Editing a minibinder against a streptococcal Mur ligase domain

The target, a Mur ligase C-terminal domain-containing protein from Streptococcus: MLPFFFIDYAHNGDSLEKLLSVVEPHQAGNITLIIGAMGNKGESRRKDFGKVISQHPRISPILTTDDPNFEDPSAICTEIAKHINRPATIIVDRALSIKTALSKTKTSDDAVIIAEKGADAFQLVNGERTAYAGDRAIASQFL

The starting binder, 63 residues long: MEVIYGGKTFKLTIEDLPEENIKILNIEFKASSEEERKEMLKDAEIIKKRFSSSFPVSIKEVD

Predicted structure:
């Protein structure tokens, strides 16, 4: 009856594809993917993420903030969205993006996949580690 | 990979045994009480049933 939440360190196109391939066949409902990209490096990942998401039409992406460093988080999300073959939701506040995905789940056939940060309890903002409660802690508040 | 179900966290790993041409899904959990252990075993069986069509599944309590 309860929805499934998947948290994983998937942080490039290959690992994202593998993660979706494990989850997708076992979830008959909607699958929401929480994903962002690092700022100031790894720019090719933005294209790769968009390409993988485009190849998985059942996935409902919410583009959000990973570690923006000195880049504008909204600009990073917009760049990923350019490579997705359909409209994508952007919610730059990562905690809010997770809460929003949770509020949309109805049954155990629905899933939320939260990528990239794994167990990290920080975000890199302007060169500094800024406090972040962690994907697991945020998801657990609403379950 | 971690799975949160019913507010509890389970660790899922896929063990590749290429000699046997088998991939095993391992579900691990840690419980702090007998009552939590019973509840988590129940939830782990639900997770196991979800993935059983693709993997043999092993459920393990860890310390």

The site centers on a target strand running from Phe4 to Asp8. The binder's first strand pairs with it through backbone hydrogen bonds, from binder Glu2 to target Ile7 and from binder Ile4 to target Phe5. Target Arg136 and Leu143 lie beside this pairing, while the binder's helix reaches target His26, Gln27 and Ser108.

All structures and binding effects described here are computed, and none has been measured. Each round edits the parent sequence, the best design so far, and is compared with it. Edits are dropped unless the variant becomes the new parent.

In the first round, binder Glu2 has a salt bridge to target Arg136, which binder Thr9 also touches. Binder Tyr5 rests on target Leu2 and Phe4, and binder Ser54 hydrogen-bonds to target His26. What does E2T/Y5L/T9G/S54Q do? It is predicted to weaken binding. Thr2 keeps the backbone pairing but loses the salt bridge, Gly9 hardly reaches Arg136, and Leu5 retains only Phe4. Gln54 still bonds to His26. The looser hold on Arg136 may matter, though no edit is isolated.

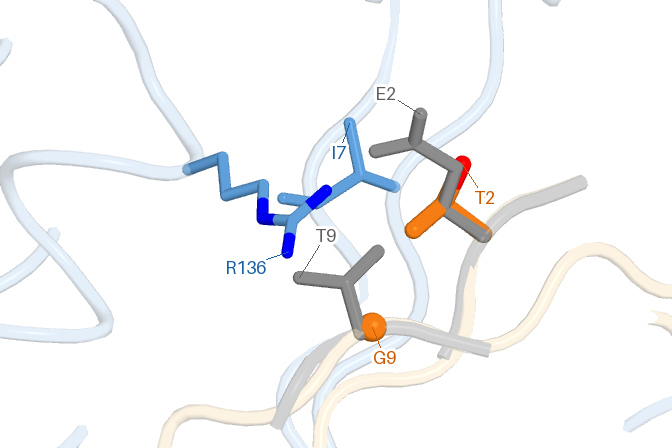
E2T and T9G near target Ile7 and Arg136, with old side chains in gray, new ones in orange and target residues in blue. Here and below, any dashes link polar atoms that lie close in one sampled model; the text counts only contacts that most of the models share.

Binder Gly7, in a loop, only grazes target Leu143. How does G7F compare? The variant ranks lower, even though the new ring lies against Leu143. The contacts do not explain this, but the loop may need a backbone shape that glycine adopts more easily.

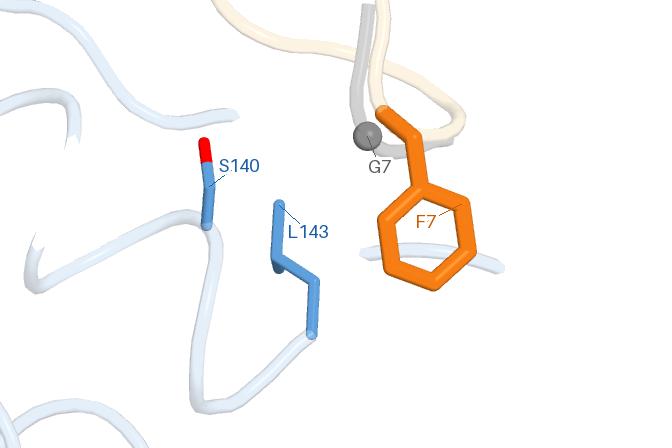
G7F with target Ser140 and Leu143.

Binder Met1 and Phe51 both touch target Phe6, and Phe51 also meets target His26. Binder Ile4 sits against target Ile7, Arg136 and Leu143, while binder Gly6 brushes target Leu2. What follows from M1Q/I4L/G6L/F51W? The set is predicted to be severely damaging, and the binder can no longer be placed reliably. A crowded position 51 or a strained loop could be responsible, but the edits cannot be separated.

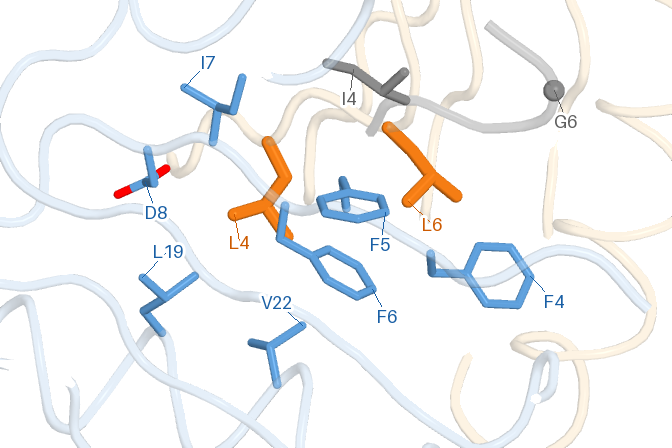
I4L and G6L laid onto the parent's pose, with target Phe4 to Asp8, Leu19 and Val22.

Binder Arg50, on the helix, lies against target Phe4 and His26. It hydrogen-bonds to the backbones of target His26 and Ser108 and to the side chains of target Gln27 and Ser108. What is the effect of R50K? The edit is predicted to be tolerated, ranking about level with the parent sequence, which stays. Lysine keeps the Phe4 contact and both bonds to the backbone while giving up those to side chains. A long, flexible, positive residue seems to suffice.

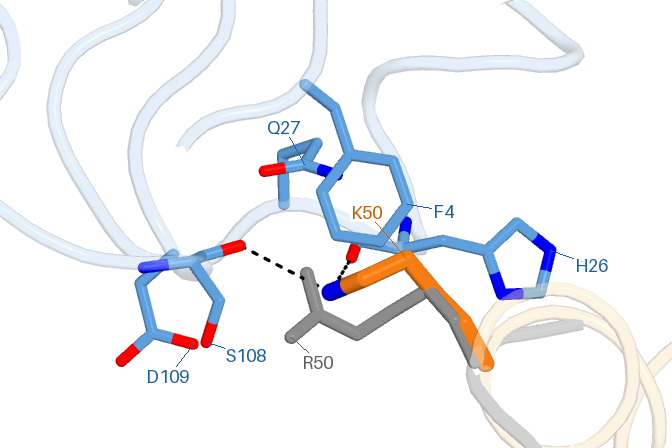
R50K with target Phe4, His26, Gln27, Ser108 and Asp109.

Binder Val3 sits in the paired strand, against target Phe6. Does V3F help or hurt? It is expected to hurt badly, leaving no dependable model of the complex. Two aromatic rings can stack well, but here there is probably no room for a ring unless the strands move apart.

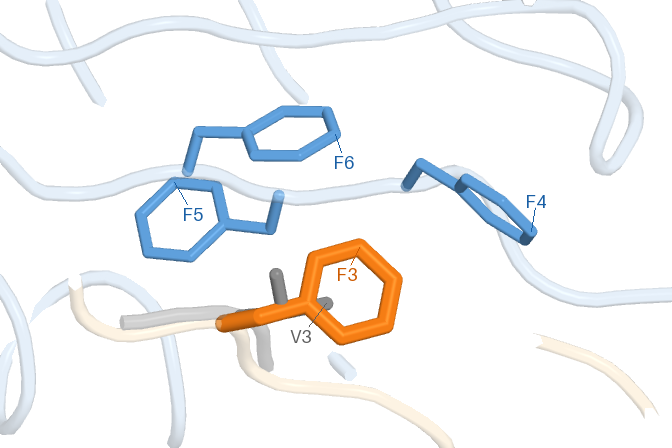
V3F with target Phe4, Phe5 and Phe6.

How does V3P fare, replacing the same binder valine next to target Phe6? It ranks far lower, with the binder's position left uncertain. Proline is close to valine in size, but it lacks a backbone NH and restricts the chain's angles, so it likely distorts the pairing strand.

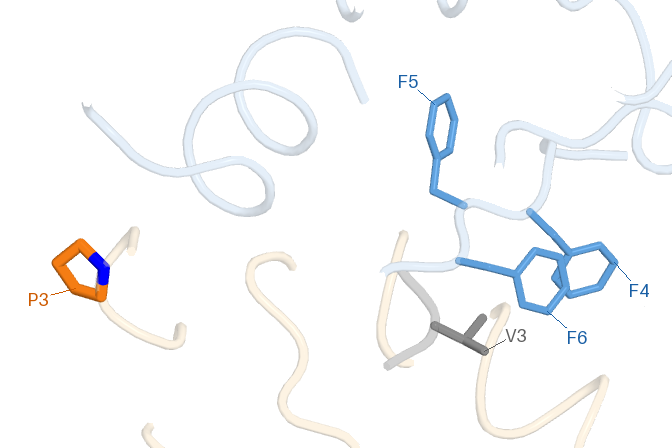
V3P laid onto the parent's pose, with target Phe4, Phe5 and Phe6.

The next round, M1V/V3F/G6S/R50Q, alters two binder contacts with target Phe6, the glycine near target Leu2 and the arginine bonded to target His26, Gln27 and Ser108. What do they do together? They are predicted to diminish binding sharply, and no trustworthy arrangement emerges. V3F does as much alone, so little can be learned about the other edits.

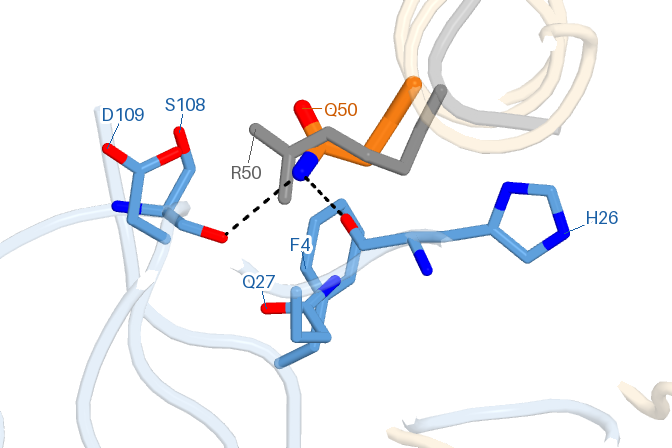
R50Q with target Phe4, His26, Gln27, Ser108 and Asp109.

Binder Val3 and Ile4 line the target strand, binder Ile46 skims target Phe4, and binder Arg50 bonds around target His26. Where does V3R/I4V/I46S/R50P rank? It falls far below the parent sequence, without a reliable placement. Arginine brings bulk and charge to a greasy spot, and proline would remove the side-chain hydrogen bonds at position 50 and could bend the helix. Either might be enough.

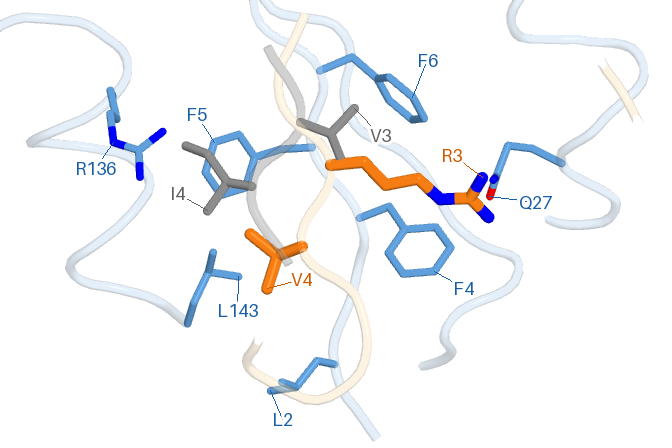
I4V and V3R with target Leu2, Phe4, Phe5, Phe6, Gln27, Arg136 and Leu143.

Binder Val3 touches target Phe6, binder Tyr5 touches target Leu2 and Phe4, and binder Asn26 has no lasting target contact. What comes of V3F/Y5F/N26I? The combination is predicted to be highly damaging, and the modelled interface is too uncertain to read. V3F could again account for this, masking any effect of its companions.

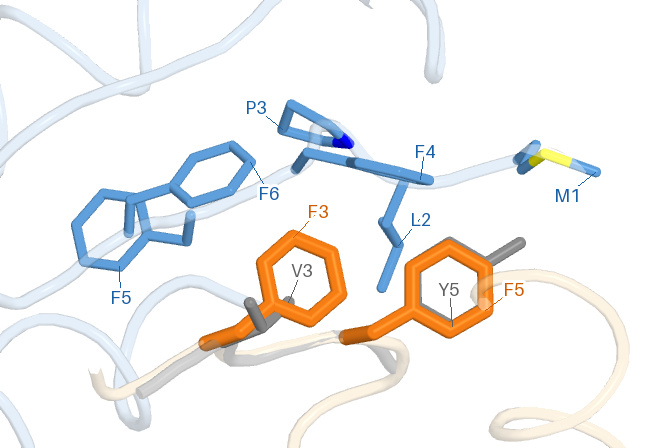
Y5F and V3F with target Met1 to Phe6.

How does R50Y compare, given binder Arg50's hydrogen bonds to target His26, Gln27 and Ser108? It is predicted to weaken binding. Tyrosine touches target Phe4, Phe6, His26 and Gln27 and still makes hydrogen bonds, but none to Ser108. Since lysine keeps both a bond to Ser108 and the positive charge, these probably count for more than extra packing, perhaps because target Asp109 is nearby.

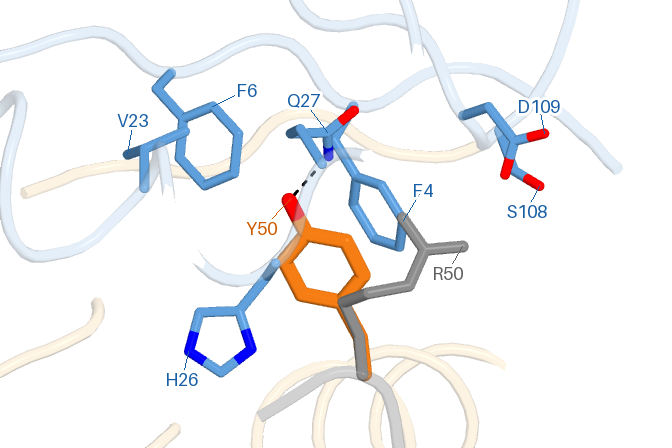
R50Y with target Phe4, Phe6, Val23, His26, Gln27, Ser108 and Asp109.

Binder Ile4 pairs with target Phe5 and sets its side chain against target Ile7, Arg136 and Leu143. What does I4L do alone? It is predicted to be tolerated, with no clear gain, so the parent sequence stands. Leucine loses Leu143 but keeps the backbone bond and the other contacts. The spot apparently accepts either shape of a medium aliphatic side chain.

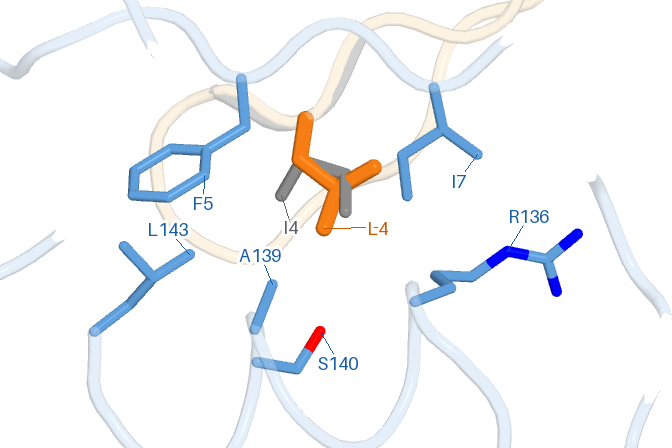
I4L with target Phe5, Ile7, Arg136, Ala139, Ser140 and Leu143.

Binder Glu2 and Ile4 both meet target Arg136, binder Ile14 just reaches target Val22, and binder Phe51 lies on target Phe6 and His26. How does E2R/I4F/I14Y/F51V turn out? It ranks much lower and yields no credible complex. Arg2 would face a like charge in Arg136, the new rings may crowd their surroundings, and Val51 could leave a gap. The share of each is unknown.

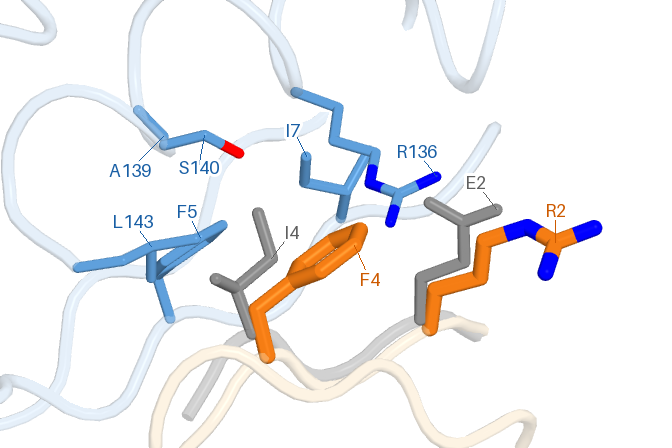
I4F and E2R with target Phe5, Ile7, Arg136, Ala139, Ser140 and Leu143.

Binder Ile46 and Ile47 lie at the fringe of target Phe4. What happens when they change along with binder Ile4, beside target Ile7, and binder Arg50, bonded to target Ser108, in I4L/I46Y/I47M/R50Y? The set is expected to hurt. Tyr46 and Met47 both settle against Phe4, Tyr46 also reaches target Met1, and Leu4 keeps its pairing. Tyr50 again misses Ser108, and the added packing does not appear to make up for that edit.

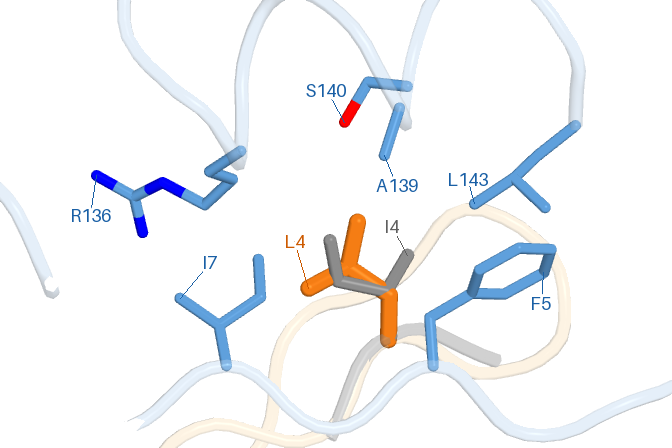
I4L with target Phe5, Ile7, Arg136, Ala139, Ser140 and Leu143.

Binder Met1, Val3 and Phe51 surround target Phe6, and binder Tyr5 covers target Leu2 and Phe4. What is the result of M1F/V3W/Y5F/F51M? It is predicted to diminish binding greatly, and the binder finds no well-defined position. Tryptophan is even larger than the phenylalanine already tried at position 3, so crowding is a likely, though unisolated, cause.

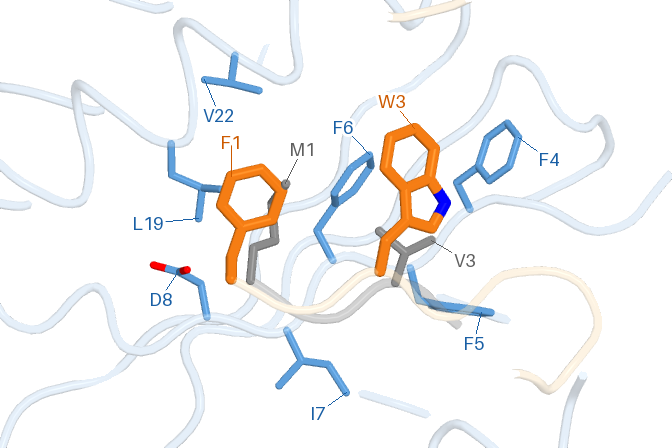
M1F and V3W with target Phe4 to Asp8, Leu19 and Val22.

Binder Thr9, on the second strand, touches target Arg136, while binder Ile22 and Glu61 make no regular contact with the target. How does T9L/I22L/E61Q fare? It is predicted to boost binding and becomes the parent sequence. Leu9 still rests on Arg136, and the other two stay clear of the target. Leucine may cover the arginine's hydrocarbon stretch better, but the distant edits could equally contribute through the binder's fold.

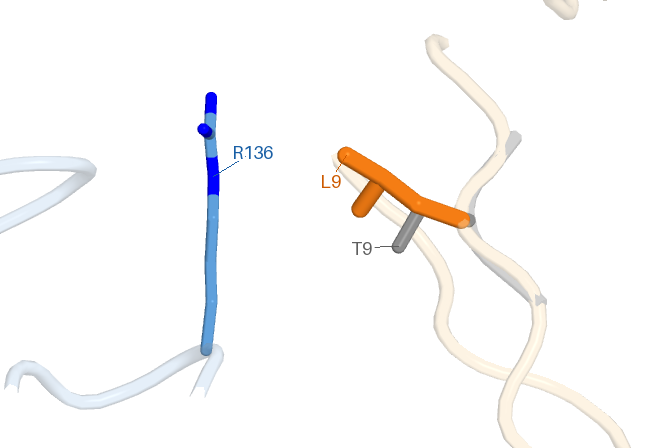
T9L with target Arg136.

Binder Glu28, on the third strand, has no persistent target contact. What does E28D do to the new parent? It ranks about the same and is not kept. Aspartate preserves the charge and also stays off the target, which fits the neutral result.

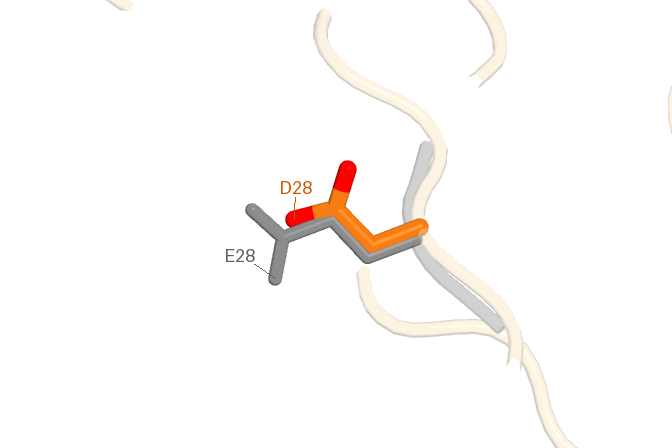
E28D, with no target residue close enough to be drawn.

In the current parent, binder Tyr5 touches target Leu2 and Phe4 and hydrogen-bonds to the Leu2 backbone. Binder Ile24, Asn26 and Pro56 lie outside the interface. What comes of Y5F/I24L/N26T/P56L? The set is predicted to be advantageous, and all four edits enter the parent sequence. Binder Phe5 gives up Leu2 and sits against target Phe4 and Ser108, while binder Ile4 loses touch with target Ile7. These contacts show no obvious gain. Threonine and leucine generally suit strands better than asparagine and proline, so a steadier binder sheet is one possible reason.

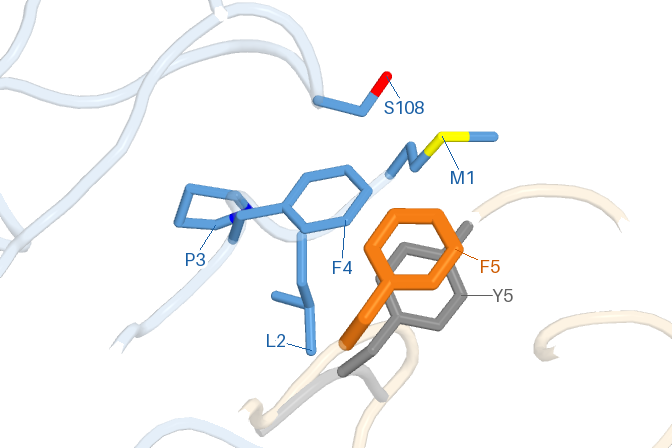
Y5F with target Met1, Leu2, Pro3, Phe4 and Ser108.

Binder Val3 now touches both target Phe4 and Phe6. Which way does V3A move the design? The variant ranks lower. Alanine keeps Phe6 but loses Phe4, as does binder Arg50. Taken with the earlier edits here, this suggests a snug space that alanine underfills, rings overfill and valine fills with a strand-friendly backbone.

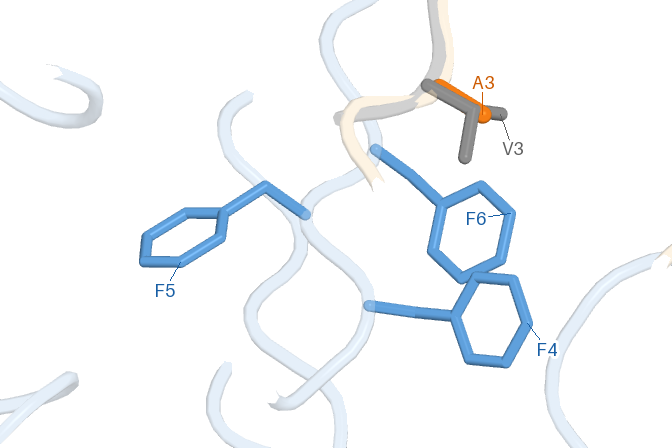
V3A with target Phe4, Phe5 and Phe6.

Binder Ala31 lies in a loop, with no sustained target contact. What does A31P do? It is predicted to strengthen binding and is adopted into the parent sequence. Pro31 also stays off the target, but binder Phe55 gains a contact with target His26, and binder Arg50 loses its bond to the His26 backbone. The effect is presumably indirect, perhaps a stiffening of the loop ahead of the helix.

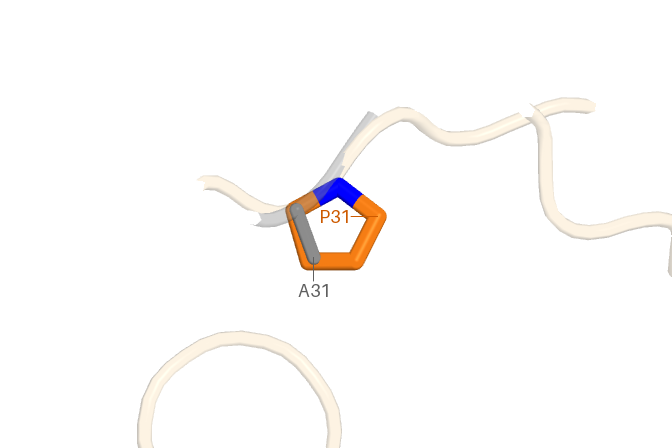
A31P, with no target residue close enough to be drawn.

This variant is the best design overall. It carries Y5F/T9L/I22L/I24L/N26T/A31P/P56L/E61Q, ranks far higher than the start and has a confidently predicted interface.

Its sequence is: MEVIFGGKLFKLTIEDLPEENLKLLTIEFKPSSEEERKEMLKDAEIIKKRFSSSFLVSIKQVD

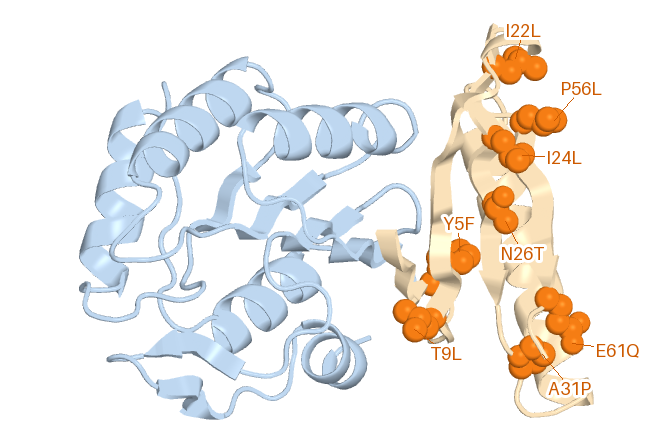
The whole final complex, with the target in pale blue, the binder in pale orange and the side chains that differ from the start as orange spheres.

For this target, the predictions favor a binder strand paired with target Phe5 and Ile7. Binder position 3 is the most clearly demanding, preferring valine beside target Phe6, and position 4 takes isoleucine or leucine. The best design meets target Arg136 with an acidic Glu2 and a nonpolar Leu9, and target Phe4 with binder Phe5 and Ile47, although none of these is tested alone.

On the helix, the predictions favor a long, positive side chain at binder position 50 that reaches target Ser108. In the best design, Arg50 also forms a salt bridge with target Asp109. Binder Phe51, Ser54 and Phe55 gather around target His26, with Phe51 and Met1 covering target Phe6, and Phe55 and Ile14 covering target Val22.

The predictions argue against large rings, proline or alanine at binder position 3, phenylalanine at position 7 and tyrosine at position 50. Added contact alone is a poor guide. Every predicted gain includes an edit away from the interface, so the favored approach is to preserve the strand pairing and its charged contacts while refining the fold that presents them.